# Mutations of a nanobody directed at ribonuclease P protein component 2

Target, ribonuclease P protein component 2: MDKPRTLPPTLREKHRYIVFEIISEEPIEYEEFSKSVWLACLSFLGELKTSESEIKIIKNLFNPRTQQGVIRCRNDATEHVRAALSFITKIGEKNVIIKVLGITGTISSAKRKYLGFTDLSNFERLGEEE

Starting nanobody (VHH): QVQLQESGGGLVQAGGSLRLSCAASGRISNIRYMGWYRQAPGKERELVATITSTGYTNYADSVRGRFTIARDNAKNTVYLQMNSLNPEDTAVYYCNALARYYGGPGYRDYWGQGTQVTVSS

Predicted starting complex, target first:
Amino acid sequence: MDKPRTLPPTLREKHRYIVFEIISEEPIEYEEFSKSVWLACLSFLGELKTSESEIKIIKNLFNPRTQQGVIRCRNDATEHVRAALSFITKIGEKNVIIKVLGITGTISSAKRKYLGFTDLSNFERLGEEE
Amino acid sequence: QVQLQESGGGLVQAGGSLRLSCAASGRISNIRYMGWYRQAPGKERELVATITSTGYTNYADSVRGRFTIARDNAKNTVYLQMNSLNPEDTAVYYCNALARYYGGPGYRDYWGQGTQVTVSS
Repeated sequence: MDKPRTLPPTLREKHRYIVFEIISEEPIEYEEFSKSVWLACLSFLGELKTSESEIKIIKNLFNPRTQQGVIRCRNDATEHVRAALSFITKIGEKNVIIKVLGITGTISSAKRKYLGFTDLSNFERLGEEE
Repeated sequence: QVQLQESGGGLVQAGGSLRLSCAASGRISNIRYMGWYRQAPGKERELVATITSTGYTNYADSVRGRFTIARDNAKNTVYLQMNSLNPEDTAVYYCNALARYYGGPGYRDYWGQGTQVTVSS
């Protein structure tokens, strides 16, 4: 490593937000999903890399009805976390597929683009469509 | 984008049965699941039952064993068979569909206008 620190702090430690949907015959509970994600990351990446990835399965963005939610991680860990998610094919006795809907730089973008939240114009668009 | 029409409500004596129907129309390919909620006077709307497109069902504890939800995917219709009704089941029953918003990956709730179910003692 011969490159010194040259980036501003705000560019060095950015997070990314992986937006997912759980495809399964039975709905998966947050705690079951969270445990499976952690086990998959530990198995695929090892303890050190998992710790460095700053992974958080954001509980208040998990919707048990839609089976969608958000996993935060470091920007340099997104591909590794996506790979770990792809190895999850069972949670408990339930067959699952974890579909990555997209990756965003902010929670606001994740909500707006993928989770069905709307901005200030939501009411106007519903009125025009409905 | 999704329109829901309920039918089958009415007045029934305690211990009786009713079958509710809800037909979905419009952009029905966007529907992930359908279900029934109910709202009694002075209470908040509460879940009764849901069914996914793959047939997985979920029931509120207060109706489990007495109510059965079924879905006819070809007709985009959900049914709620309500048995062993008691006066506490009296409410306006609303059909619900969870469907994609503007064709994107996000979901929104769509609601019917509701149908009254009244269970007399």

Residues are numbered sequentially along each chain, not by an antibody scheme. At the starting site, the binder's CDR1 and CDR3 loops meet target R65, T66, Q67 and Q68. CDR1 also reaches target E21, CDR3 extends to target L101 and Y114, and CDR2 rests on target E26 and P27.

All structures and changes in binding are predicted, not measured. Each mutant is built from and compared with the best design so far, called the working design.

## 1. Y33→Q

Binder Y33, in CDR1, lies against target R65. The computed binding call for Y33→Q is a large gain, and the mutation is kept. Q33 only grazes R65, but binder R32 gains a hydrogen bond to the R65 backbone, and binder T54 engages target E25. The smaller side chain may let neighboring residues settle closer.

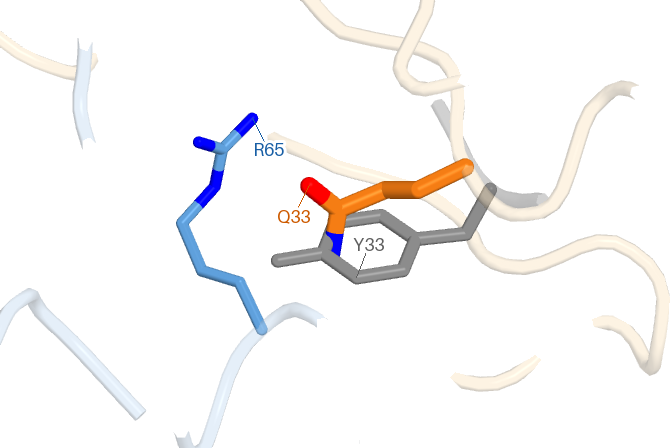
Y33→Q beside target R65, with the old side chain gray, the new one orange and target residues blue. Dashes in these pictures mark polar contacts in a single prediction; the text goes by what most predictions agree on, which may be fewer bonds.

## 2. T54→S

Binder T54, in CDR2, packs against target E25 and hydrogen-bonds to its backbone. In the model, T54→S appears to impair binding, so T54 stays. Serine keeps the hydrogen bond but loses the packing, which suggests that threonine's methyl group contributes.

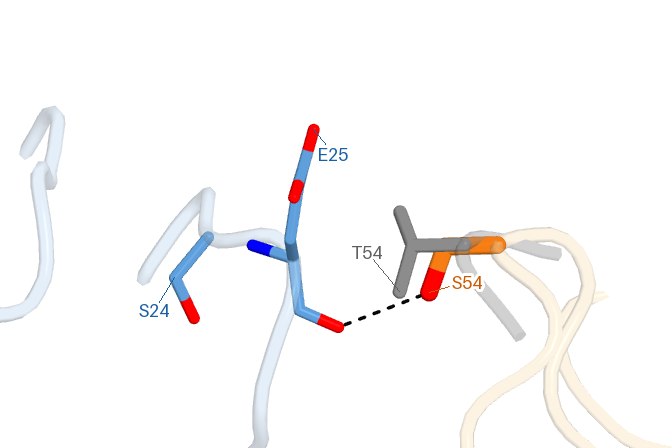
T54→S with target S24 and E25.

## 3. N58→P

Binder N58, in CDR2, has no lasting target contact. With N58→P, predicted association is strongly disfavored relative to the working design, which stands. Proline makes no steady contact either, but the pose shifts and binder P105 loses its contacts with target Q68, L101 and Y114. Proline restricts the backbone and lacks an amide hydrogen, so it may distort the support for CDR2.

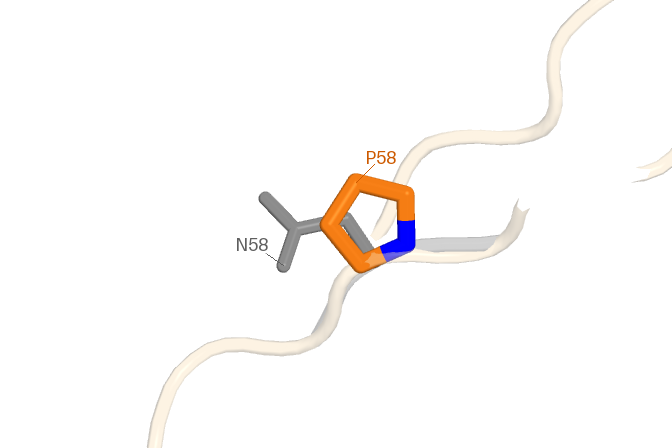
N58→P, with the old binder laid onto the new pose and no target residue close enough to draw.

## 4. Y56→R

Binder Y56, in CDR2, rests on target E26 and P27. Y56→R is predicted to weaken binding greatly and is discarded. The mutant cannot be placed reliably, so its contacts are unknown. Despite the nearby glutamates, a flexible cation probably cannot replace a flat ring against proline.

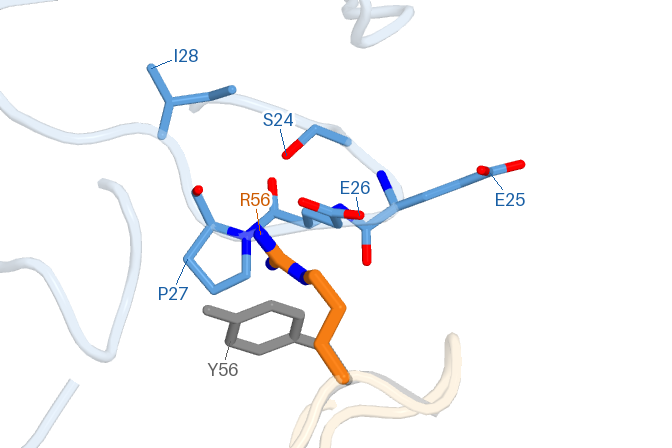
Y56→R laid onto the earlier design's pose, with target S24 through I28.

## 5. R108→K

Binder R108, in CDR3, brushes target F117 and T118. For R108→K, the model expects binding to fall sharply, and arginine stays. Lysine only skims target G116. Binder R100 loses its salt bridge to target E21, and binder P105 loses its contacts with target Q68 and L101. Since charge is conserved, arginine's shape or hydrogen bonding may help organize CDR3.

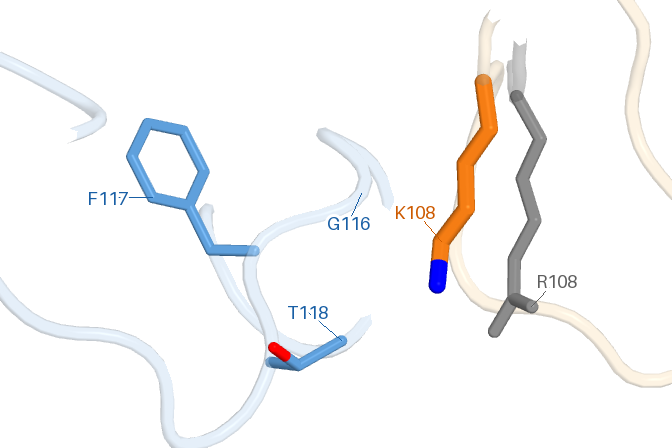
R108→K with target G116, F117 and T118.

## 6. T54→N

T54→N puts an amide where binder threonine packs and hydrogen-bonds at target E25. The working design is predicted to remain the better binder and is retained. Like serine, asparagine preserves the backbone hydrogen bond without the packing, again suggesting that the bond alone is insufficient.

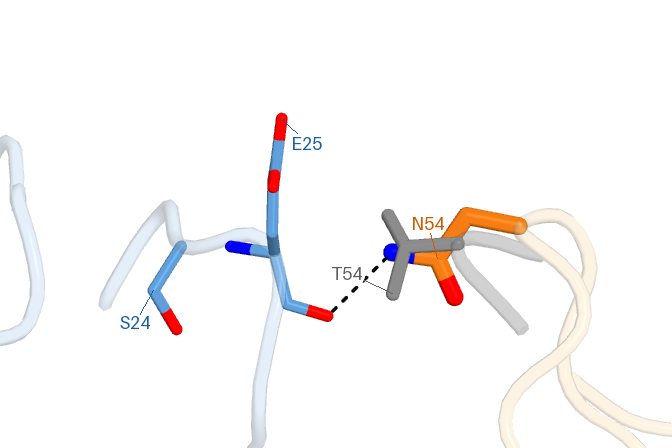
T54→N with target S24 and E25.

## 7. T57→A

Binder T57, in CDR2, makes no persistent contact with the target. The computed call for T57→A is a loss of binding, and the mutant is set aside. Alanine also lacks steady contact, while binder P105 slips off target L101. The local contacts do not explain the result.

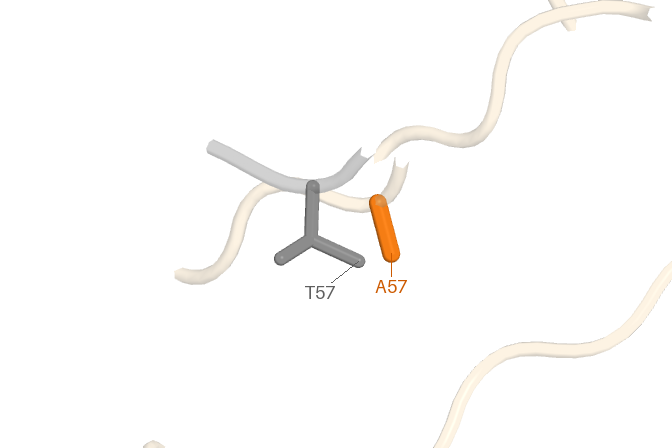
T57→A, with no target residue near enough to draw.

## 8. T52→W

Binder T52, in CDR2, only just reaches target E25. T52→W appears to improve modelled binding and joins the working design. Tryptophan spreads across target E25, E26, P27 and Q67. Binder R32 meanwhile loses its salt bridge to target E21, its hydrogen bond to the R65 backbone and its packing on T66. The surface covered by the broad indole ring probably outweighs these losses.

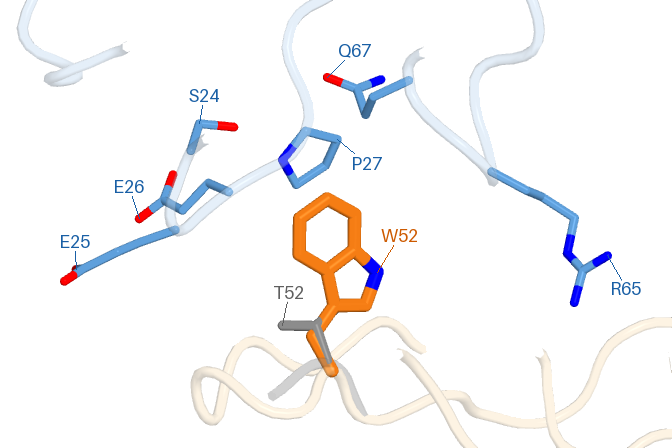
T52→W with target S24 through P27, R65 and Q67.

## 9. P105→Y

Binder P105, in CDR3, sits against target L101 and Y114, and its backbone hydrogen-bonds to target Q68. With P105→Y, predicted association is on par with the working design, so proline stays. The pose shifts and binder R32 regains its salt bridge to target E21, but tyrosine makes the same contacts as proline. Either ring seems to suit this hydrophobic patch.

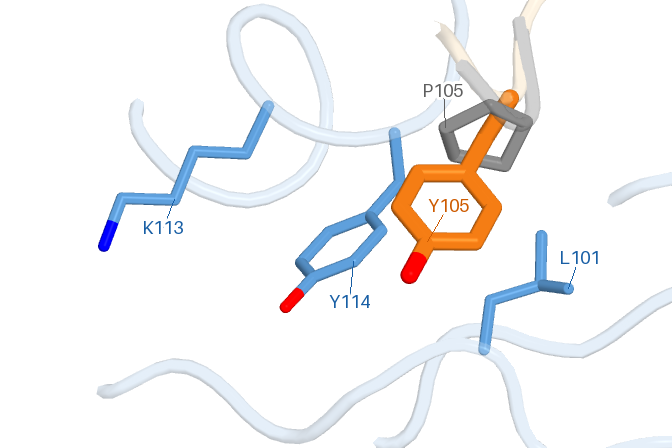
P105→Y with target L101, K113 and Y114.

## 10. T54→V

T54→V swaps a hydroxyl for a methyl group at the binder's contact with target E25. It is predicted to leave binding unchanged and is not adopted. Valine keeps the packing without the hydrogen bond, and binder Y107, D109 and W111 gain contacts with target F117, T118 and D119, respectively. Alongside serine and asparagine, this suggests that a compact, branched shape matters most, although the distant gains may offset the missing bond.

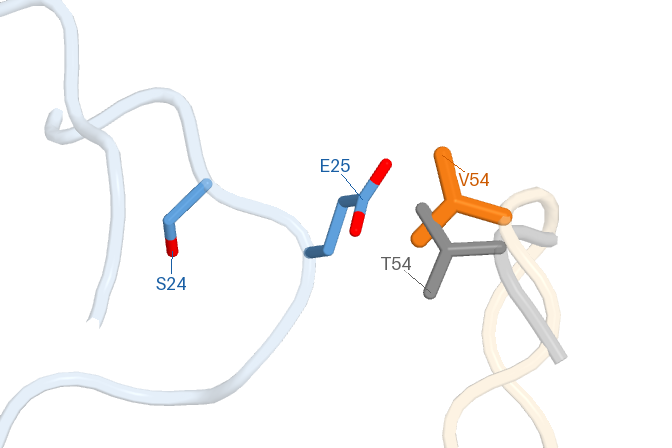
T54→V with target S24 and E25.

## 11. D109→F

Binder D109, in CDR3, forms a salt bridge with target R65. For D109→F, the model expects binding to drop steeply, and aspartate is retained. Phenylalanine lies against R65 but cannot balance its charge, so the ion pair is probably what this position supplies.

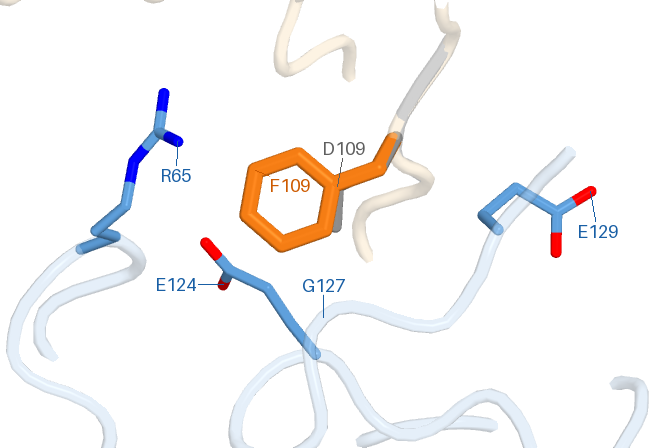
D109→F with target R65, E124, G127 and E129, the old binder laid onto the new pose.

## 12. G106→D

Binder G106, in CDR3, lightly touches target Y114, L115 and G116. Against G106→D, the working design is expected to be the better binder, and it stands. Aspartate packs against G116, and binder R32 regains contacts with target E21 and Q67. These gains do not explain the loss; the loop may need glycine's flexibility or tolerate a charge here poorly.

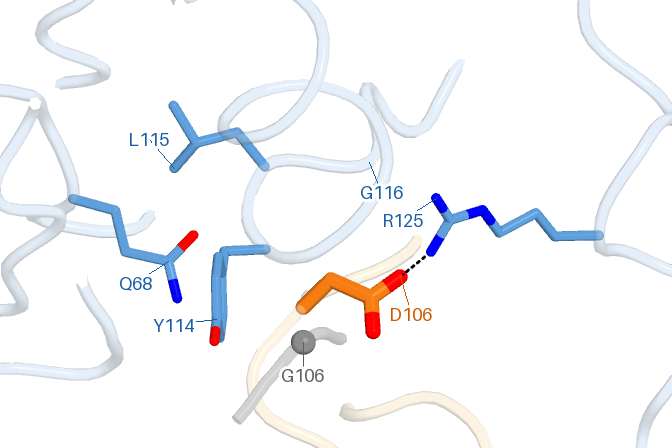
G106→D with target Q68, Y114, L115, G116 and R125.

## 13. L98→I

Binder L98, in CDR3, packs against target R65 and T66. The computed binding call for L98→I is a loss, so leucine stays. Isoleucine holds R65 but loses T66, although binder R32 recovers contacts with target E21 and Q67. Branching nearer the backbone probably fits this target loop less well.

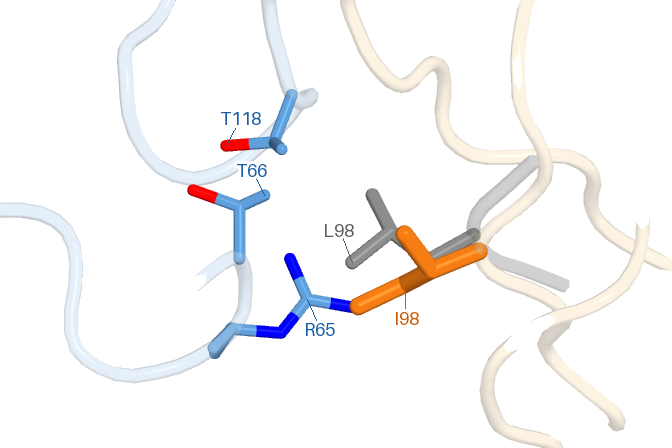
L98→I with target R65, T66 and T118.

## 14. Y107→R

Binder Y107, in CDR3, lies on target T66 and Q68 and hydrogen-bonds to target E21. Y107→R appears to impair predicted binding severely and is discarded. Arginine packs against E21 and forms a salt bridge with it, but gives up T66 and Q68, while binder R100 comes close to the like-charged target K99. Lost ring packing and charge repulsion probably cost more than the new pair returns.

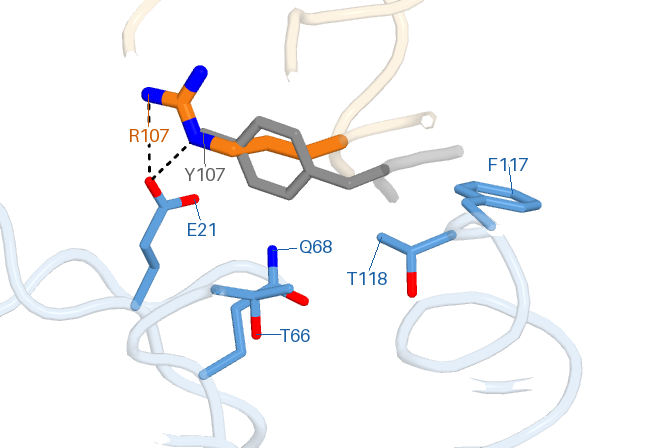
Y107→R with target E21, T66, Q68, F117 and T118.

## 15. Y56→F

Y56→F removes the hydroxyl from the binder ring that covers target E26 and P27. The mutant's predicted association matches that of the working design, which keeps tyrosine. Phenylalanine preserves the packing, and binder R32 regains its salt bridge to target E21. Taken with the arginine mutant, this points to the ring as the useful feature.

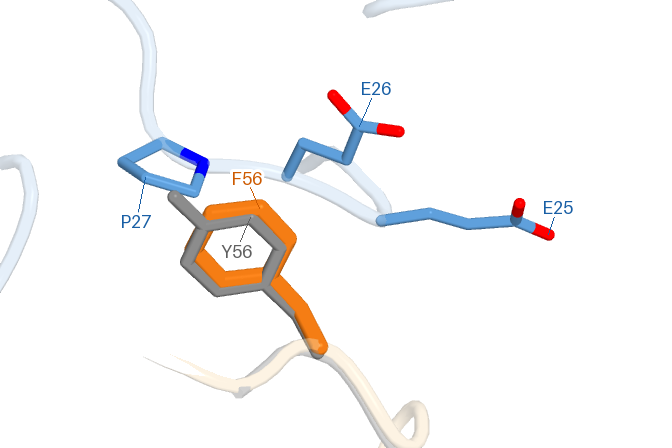
Y56→F with target E25, E26 and P27.

## 16. R32→N + T54→W + P105→L + D109→Y

In the working design, binder R32 only grazes target E21, I22 and R65 through Q67. Binder T54 engages target E25, binder P105 meets target Q68, L101 and Y114, and binder D109 pairs with target R65. Together, the mutations are predicted to weaken binding greatly, and none is kept. No reliable pose emerges. Removal of the D109 charge is a plausible cause, given D109→F, but the effects cannot be separated.

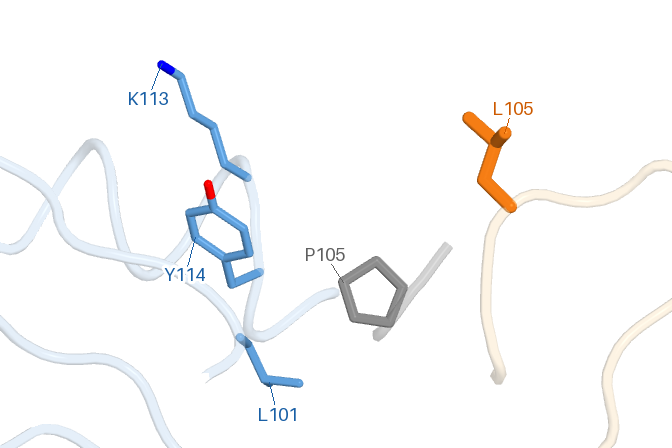
P105→L with target L101, K113 and Y114, the mutant laid onto the earlier design's pose.

## 17. N30→D + R32→K + T57→A + P105→Y

Binder N30, in CDR1, and T57 lack steady target contacts. Binder R32 loosely borders target E21, I22 and R65 through Q67, while binder P105 meets target Q68, L101 and Y114. This mutant is expected to outperform the working design as a binder, and all four mutations are kept.

Binder K32 packs along target R65, T66 and Q67, and Y105 preserves proline's contacts. Binder Q33 gains a hydrogen bond to target R65, and binder G106 gains a backbone-to-backbone one with target Y114, while binder Y107 loses its bond to target E21. On their own in earlier designs, T57→A gives a predicted loss and P105→Y no change. The benefit may therefore come from the CDR1 mutations or from the combination, and no single mutation can be credited.

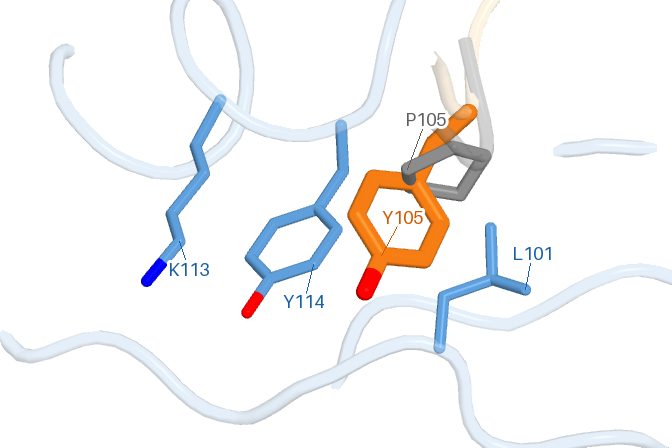
P105→Y with target L101, K113 and Y114.

## The resulting design and what the target favors

Best design overall: QVQLQESGGGLVQAGGSLRLSCAASGRISDIKQMGWYRQAPGKERELVATIWSTGYANYADSVRGRFTIARDNAKNTVYLQMNSLNPEDTAVYYCNALARYYGGYGYRDYWGQGTQVTVSS

It carries N30→D + R32→K + Y33→Q + T52→W + T57→A + P105→Y. Its interface is modelled with confidence, and it is predicted to bind far better than the starting nanobody.

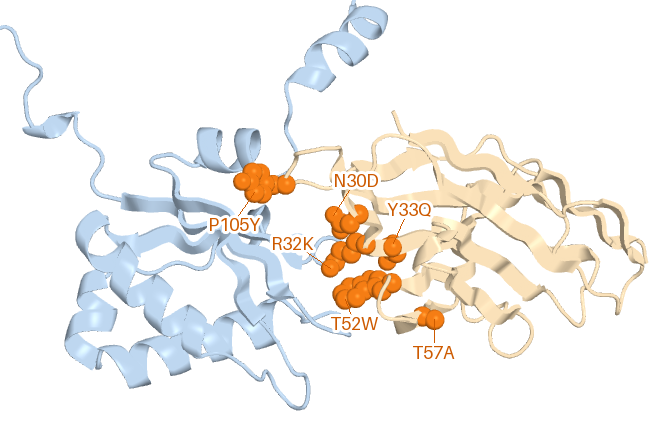
The whole final complex, with the target pale blue, the binder pale orange and side chains that differ from the start as orange spheres.

Around target R65 through Q68, the predictions favor a binder with an acid at 109, leucine at 98, tyrosine at 107 and glutamine over tyrosine at 33. Lysine fits at binder position 32, though its own contribution is untested. Across target E25 through P27, they favor tryptophan at binder position 52, an aromatic ring at 56 and a small branched residue, threonine or valine, at 54.

Toward target L101 and Y114, either proline or tyrosine serves at binder position 105, followed by glycine at 106. Binder R108 is favored over lysine and ends up hydrogen-bonded to target T118, while binder R100 pairs with target E21.

The predictions argue against trading the binder's rings at 56 or 107 for arginine, even beside target glutamates. They also disfavor removing the charge at 109, placing aspartate at 106 or putting proline at 58. Conservative swaps at 54, 98 and 108 also call for care, since side-chain shape appears to matter there as well as chemical class.